Substitutions in a minibinder against precorrin-2 dehydrogenase

The starting design is a 79-residue minibinder whose two helices and connecting loop lie against a bacterial precorrin-2 dehydrogenase. All structures and changes in binding described here are computed predictions, not measurements.

Target sequence: MAFYPLYIDLESKKCVVIGGGDVAERKVMSLIECGADVTVVSPQFTPGLARLAEEGRITATGRGYEPGDIDGATLAIVATDNNELNRQVHQEATEKNIPVNVADVPELCSFIVSSTVRRGDLVISISTSGSCPALAKHIRKRLQHAFGSEYARYCEVLKEFRAQIAGRYDEPEERKQALNRLLKSDVLDLIKEGKDGEVEERVRSCI

Starting binder sequence: GYKFSKEEKKEIVGEFKAILRELDKVEKKVVDERYNAPVSDKPDDDQDYEENQRYEAKMEVINEAKKAVYRAIDAVEKN

Backbone model:
């Protein structure tokens, strides 16, 4: 089976999570990071989920799943240990053409959630299409170190720089040359060292 | 303010560079422990999640410490 790798914009989109345990909480947190409008359905919630609901950051429905609970969702995630419930939600999602992921049950998933490293706007996703999660985790560890926290700031610097050169240069070749001067520079090292003033100076010198 | 001599700057910077070398050793140990930790074949593993969170927290602290030392070196050199 071949999966098509994509990034989906969930900003303000309805996402439904069925389950209230630790796995559900982790899924909810990653959806919130994408700006999703999250509803969680479960008889019980972890303290973390209860706190998010109290803060108004998610909608929590304190009961068991009922047909129709996923209506209008851009995607649904099922994180329960109830096999019969898992199949019920999968069947409903399939009938309604709602993408569904059932945690740890690949045959009930119409999409997968890959192993991910996130550094601000930089997102690295690793997938073995479900065939070897251990390998994906192993690779993630290497990428996690190779692309450290400095890349969050680096992406911001590059984004601002790209806007500046777009306004400065009309010719694509001039923009390409400027961008490559920055990419080959020591700006990333300066960020790692906390030399904020030198970052600004180096960026200017690449224009 | 007081101005360091060229010899004073060299000595102070040298001491801070020695601290950076020790922080590099701490970092290498954290990275090696992360790389060598066994992984399970279960996609949503609580232990792996906790180990990942611990690694990120340790690296954040180490990186902030290194930045503080780099800033101290810069301040000495610009004195």

The binder's first helix rests on target K141, R142 and H145. Its acidic loop runs past target A134 and K137 to reach R26, K27 and D104. Its second helix meets target R119 and Q144, then K192 to G194. Each mutant is made from, and compared with, the best binder so far, called the parent sequence.

Binder Y55, in the second helix, leans on target Q144. Is Y55→V predicted to be a gain-of-affinity substitution? No, predicted affinity falls sharply, and the mutant cannot be placed reliably on the target. Valine is short and less suited to a helix, so it may compromise both packing and local shape.

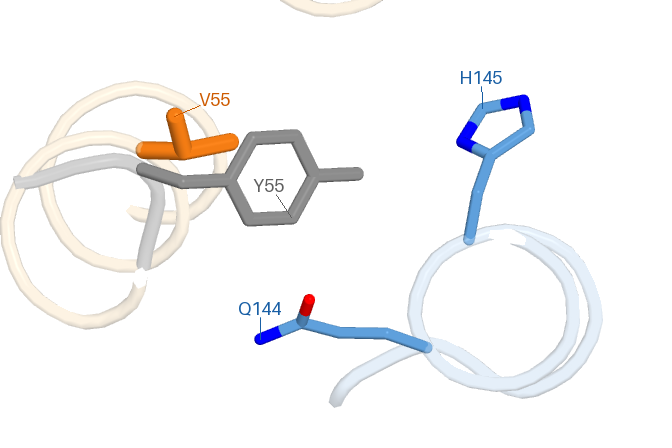
Y55→V laid onto the parent's pose near target Q144 and H145, with the old side chain gray, the new one orange and target residues blue. Only one of the repeated predictions is pictured each time, with dashes for its possible hydrogen bonds; the text counts only contacts that most of the models share.

Binder F4, near the start of the chain, has no lasting contact with the target. Is the F4→L mutant likely to gain or lose affinity? Likely neither; predicted affinity roughly holds. Leucine makes no steady contact either, and the parent sequence keeps F4.

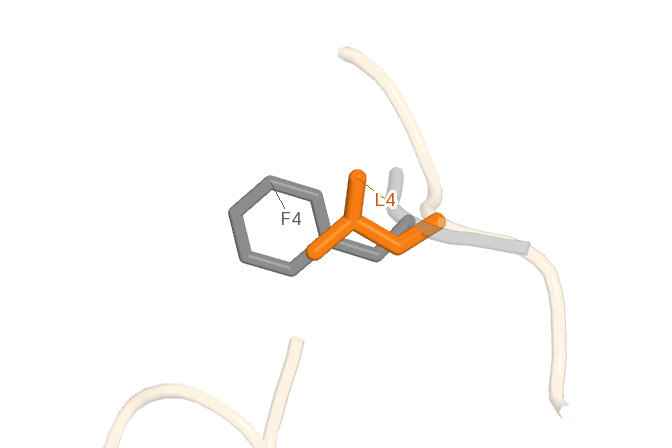
F4→L, with the parent laid onto the mutant's pose and no target residue close enough to draw.

Binder Y70, in the second helix, lies against target E193. What is the consequence of Y70→N? Modelled binding is essentially unaltered. Asparagine still touches E193, suggesting that the ring is dispensable in this parent. The substitution is not carried forward.

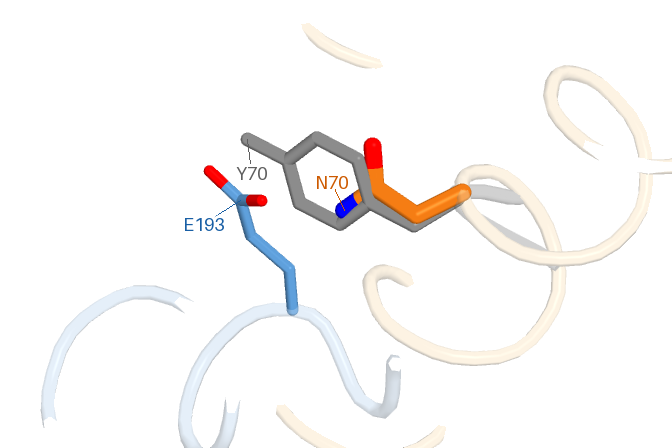
Y70→N beside target E193.

In the binder's loop, D44 forms a salt bridge with target K27 and a backbone hydrogen bond to target D104, whose negative charge lies close to its own. Is D44→E expected to give a poorer binder than the parent sequence? No, it is predicted to be a better one, and it becomes the parent.

Glutamate keeps both bonds, adds a salt bridge to target R26 and packs against target V23 and D104. Binder K42 and P43 also settle against D104, although binder S40 loses a hydrogen bond to target K137. The extra methylene probably lets the acid reach both positive residues while easing repulsion from D104.

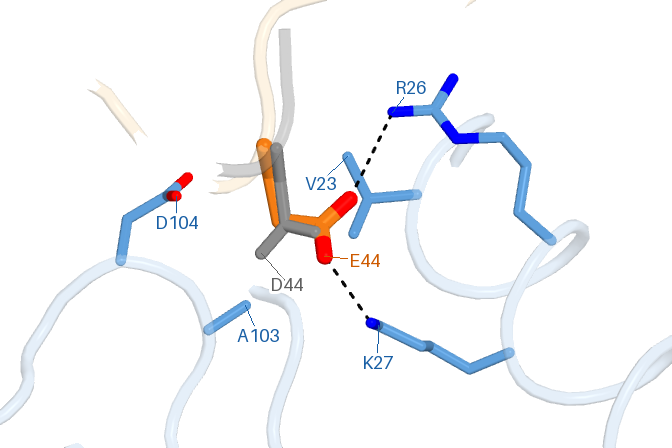
D44→E among target V23, R26, K27 and D104.

Binder D41, also in the loop, touches target A134 and hydrogen-bonds to its backbone. Does D41→Y weaken or strengthen the modelled association? It weakens it. Tyrosine finds no steady partner, and neighboring loop contacts with target D104 and P133 disappear. The small acid may help pin the loop in place.

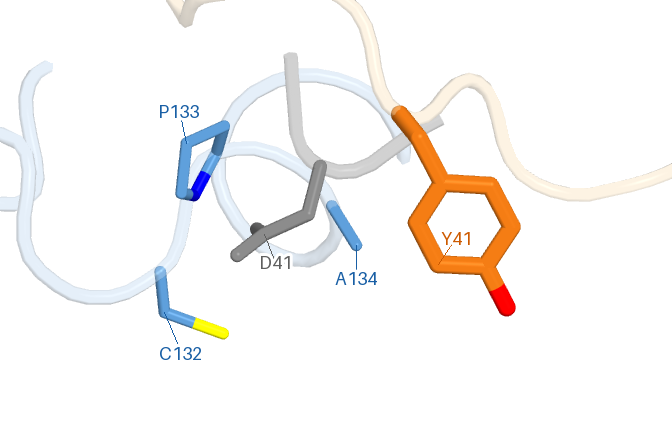
D41→Y near target C132, P133 and A134.

Binder E56, in the second helix, makes a salt bridge to target R119 and a hydrogen bond to target Q144. How does E56→S change affinity? It is predicted to lower it greatly, and no dependable bound arrangement emerges. Serine is uncharged and probably too short to replace these links.

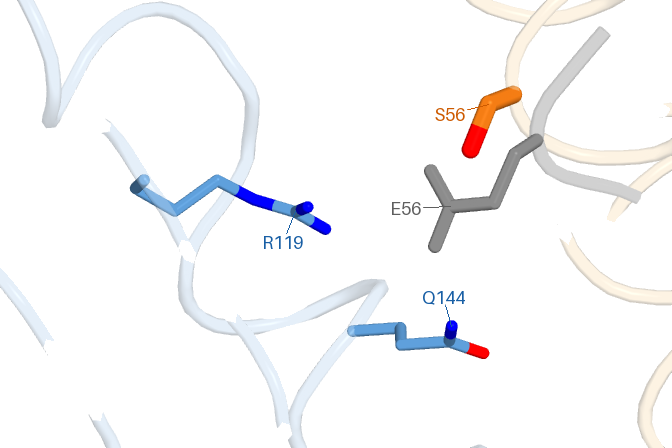
E56→S with target R119 and Q144.

Is Y70→I, which replaces the ring resting on target E193, expected to gain affinity? No, it reduces computed affinity. Isoleucine still meets E193, while the binder's loop loses packing against target V23, D104 and P133. The local contact does not explain these distant changes.

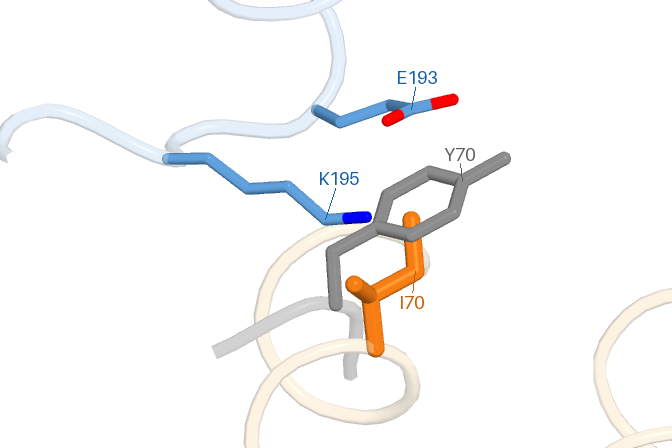
Y70→I near target E193 and K195.

Binder E44 pairs with target R26 and K27 and touches V23 and D104. Is the E44→Q mutant likely to gain or lose affinity? It is predicted to lose affinity. Glutamine makes just a hydrogen bond to K27, and both salt bridges are gone. Since the two side chains are similar in length, the charge appears to matter.

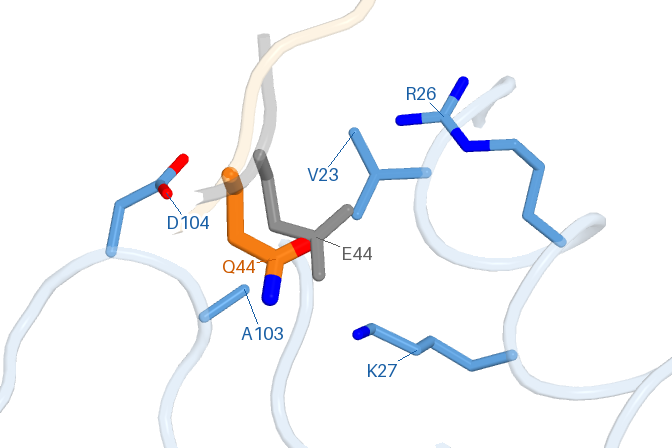
E44→Q among target V23, R26, K27 and D104.

What follows from E44→F, which puts an aromatic ring in place of the acid bridging target R26 and K27? Predicted binding is reduced. Phenylalanine only grazes target D104, and binder K42 and P43 stop packing against that residue. Nonpolar bulk seems a poor match for this charged patch.

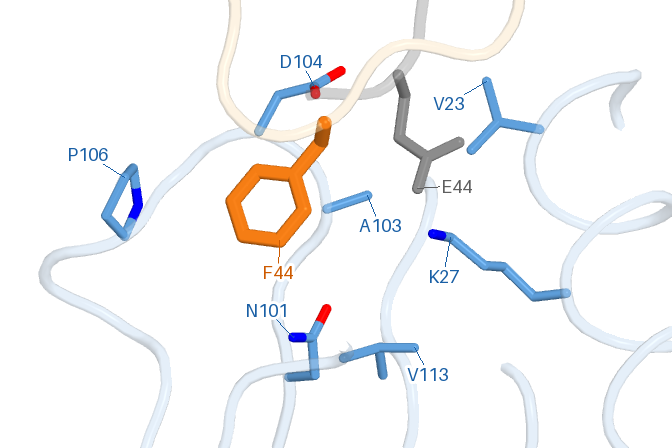
E44→F near target V23, K27, D104 and V113.

With E44 now in the parent sequence, binder Y70 still rests on target E193. Is Y70→N expected to give a poorer binder in this setting? Yes, a poorer one is predicted. Asparagine keeps the contact, and binder R71 even gains a salt bridge to target D196. The contacts leave it unclear why a previously neutral substitution now carries a cost.

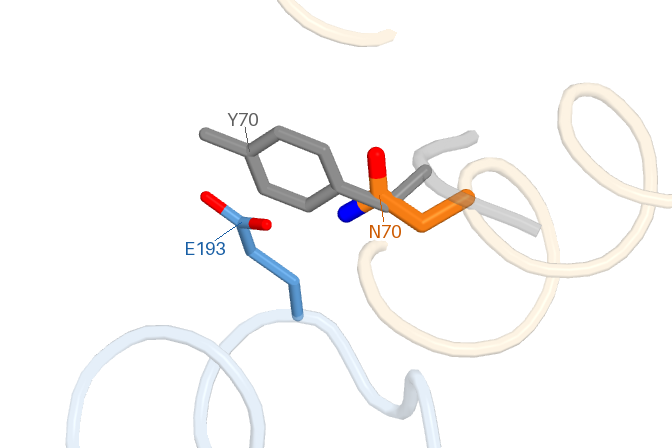
Y70→N next to target E193.

Binder K78, at the end of the second helix, only brushes target E198. Does K78→R weaken or strengthen the computed association? It weakens it. Arginine holds no steady contact, and the binder's loop gains interactions with target S114, S115 and K137 while losing others with D104, P133 and A134. No direct cause is evident.

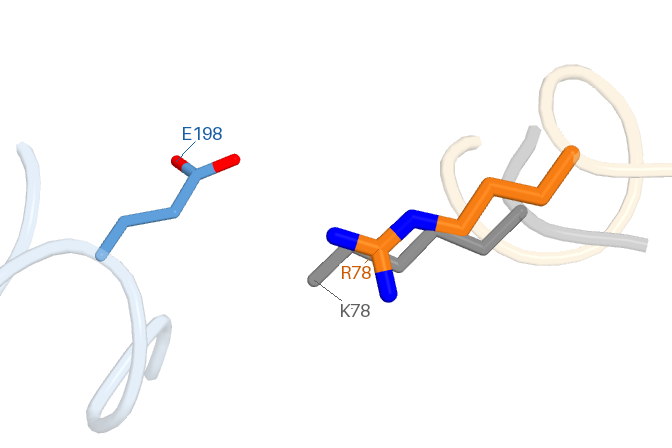
K78→R beside target E198.

Binder K67, in the second helix, lies across target K192, E193 and G194. How does K67→E change affinity? It probably lowers it, according to the prediction. Glutamate touches only G194, and the reversed charge may be unwelcome beside the acidic E193.

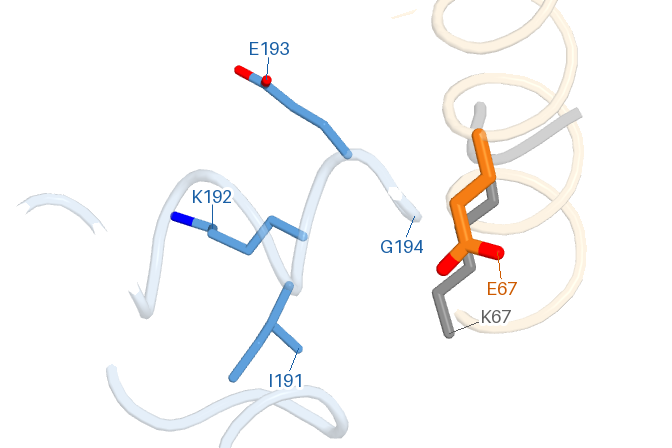
K67→E alongside target I191, K192, E193 and G194.

Binder P43 sits in the loop against target D104 and P133. Is P43→D predicted to be a gain-of-affinity substitution? Yes, modelled affinity improves, and D43 joins E44 in the parent sequence.

Aspartate forms a salt bridge with target K27, packs against target A103 and D104, and hydrogen-bonds to the D104 backbone despite their like charges. Its own backbone bonds to target K137. Binder E44 meanwhile leaves target V23, R26 and K27 for a site at S114, S115, S127 and T128. The gain may owe as much to this rearrangement, perhaps allowed by removing the rigid proline, as to the added charge.

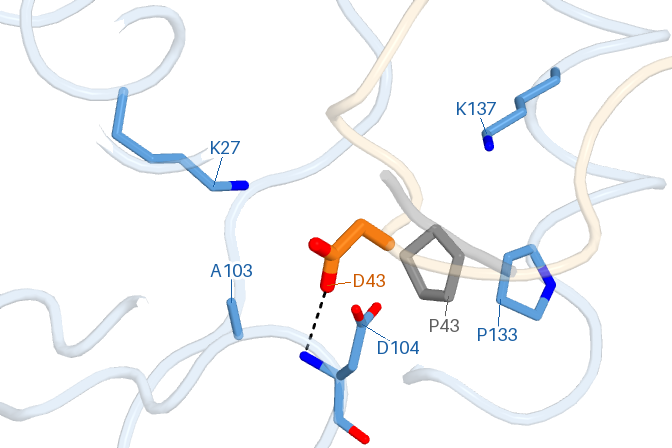
P43→D among target K27, A103, D104, P133 and K137.

Binder E44 now hydrogen-bonds to target S115, S127 and T128 and nestles against S114, P133 and A136. Is the E44→D mutant likely to gain or lose affinity? A loss is predicted. Aspartate gives up those contacts for others with target K27, V113 and K137, probably because it is too short to reach S127 and T128.

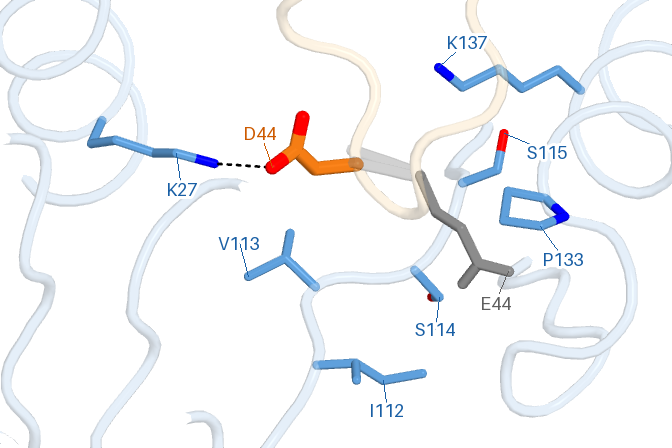
E44→D near target K27, V113, S114, S115 and K137.

What does Y70→R do, placing a positive side chain where tyrosine meets target E193? It reduces predicted binding. Arginine touches E193 without forming a salt bridge. Among other shifts, binder K67 loses touch with target K192, and binder K42 loses its backbone bond to target K137. The reason for the outcome is uncertain, since every residue tried at position 70 keeps the E193 contact.

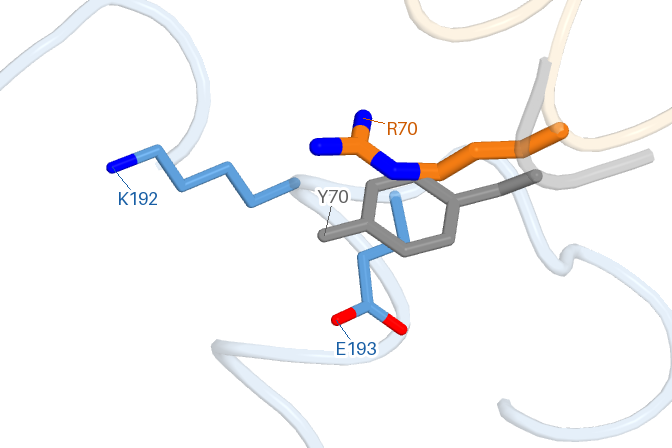
Y70→R beside target K192 and E193.

E44→P replaces the binder glutamate that bonds to target S115 through its backbone and to S127 and T128 through its side chain. Is the mutant expected to be a poorer binder than the parent sequence? Yes, it is predicted to be far poorer. Proline only skims target V113 to S115, P133 and K137. It has neither a carboxylate nor a backbone NH, and its ring may also distort the loop.

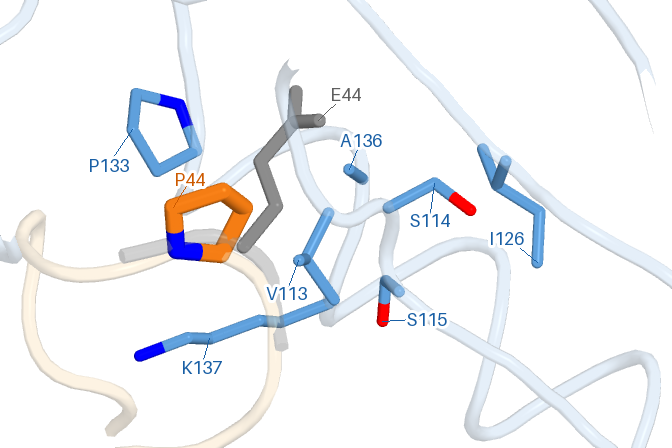
E44→P near target V113, S114, S115, P133 and K137.

Binder R34, in the first helix, packs against target K141 and hydrogen-bonds to it and to Q144, close to the positive charges of target R140 and K141. Does R34→H weaken or strengthen the predicted association? It strengthens it, and the substitution is kept.

Histidine preserves the packing and both bonds but is mostly uncharged, so it probably relieves repulsion. Elsewhere, binder R71 gains contacts with target G194 and binder D43 adds a backbone bond to target D104, while binder Y55 and E56 stop packing against target Q144.

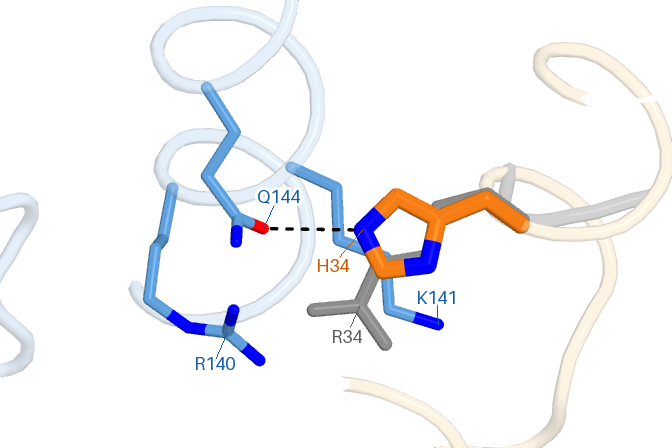
R34→H with target R140, K141 and Q144.

The best design overall combines D44→E, P43→D and R34→H. It is predicted to bind far better than the starting design, and its interface is modelled with confidence.

Final binder sequence: GYKFSKEEKKEIVGEFKAILRELDKVEKKVVDEHYNAPVSDKDEDDQDYEENQRYEAKMEVINEAKKAVYRAIDAVEKN

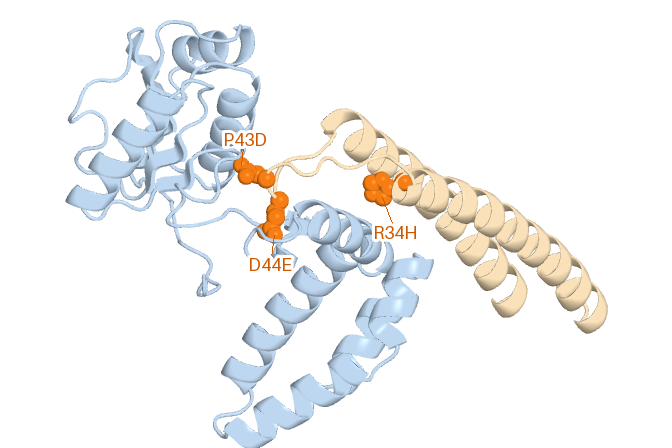
The final complex, with the target pale blue, the binder pale orange and the substituted side chains H34, D43 and E44 as orange spheres.

What does this target want from a binder? The predictions favor an acidic loop with side chains of particular lengths. Binder D41 and D43 bond to the target backbone at A134 and D104, and the longer E44 reaches target S127, T128 and G130. In the final model, binder D45 and D46 supply the salt bridges to target K27 and R26.

On the binder's helices, the predictions favor a largely neutral hydrogen-bonding residue at 34 beside target R140 and K141, glutamate at 56 for target R119 and Q144, and lysine at 67 across target K192 to G194. They also favor keeping binder Y55, Y70 and K78, although contacts explain these preferences poorly. They argue against a bulky ring at 41, an acid at 67 and a shorter or uncharged residue at 44, and most strongly against proline at 44, valine at 55 and serine at 56.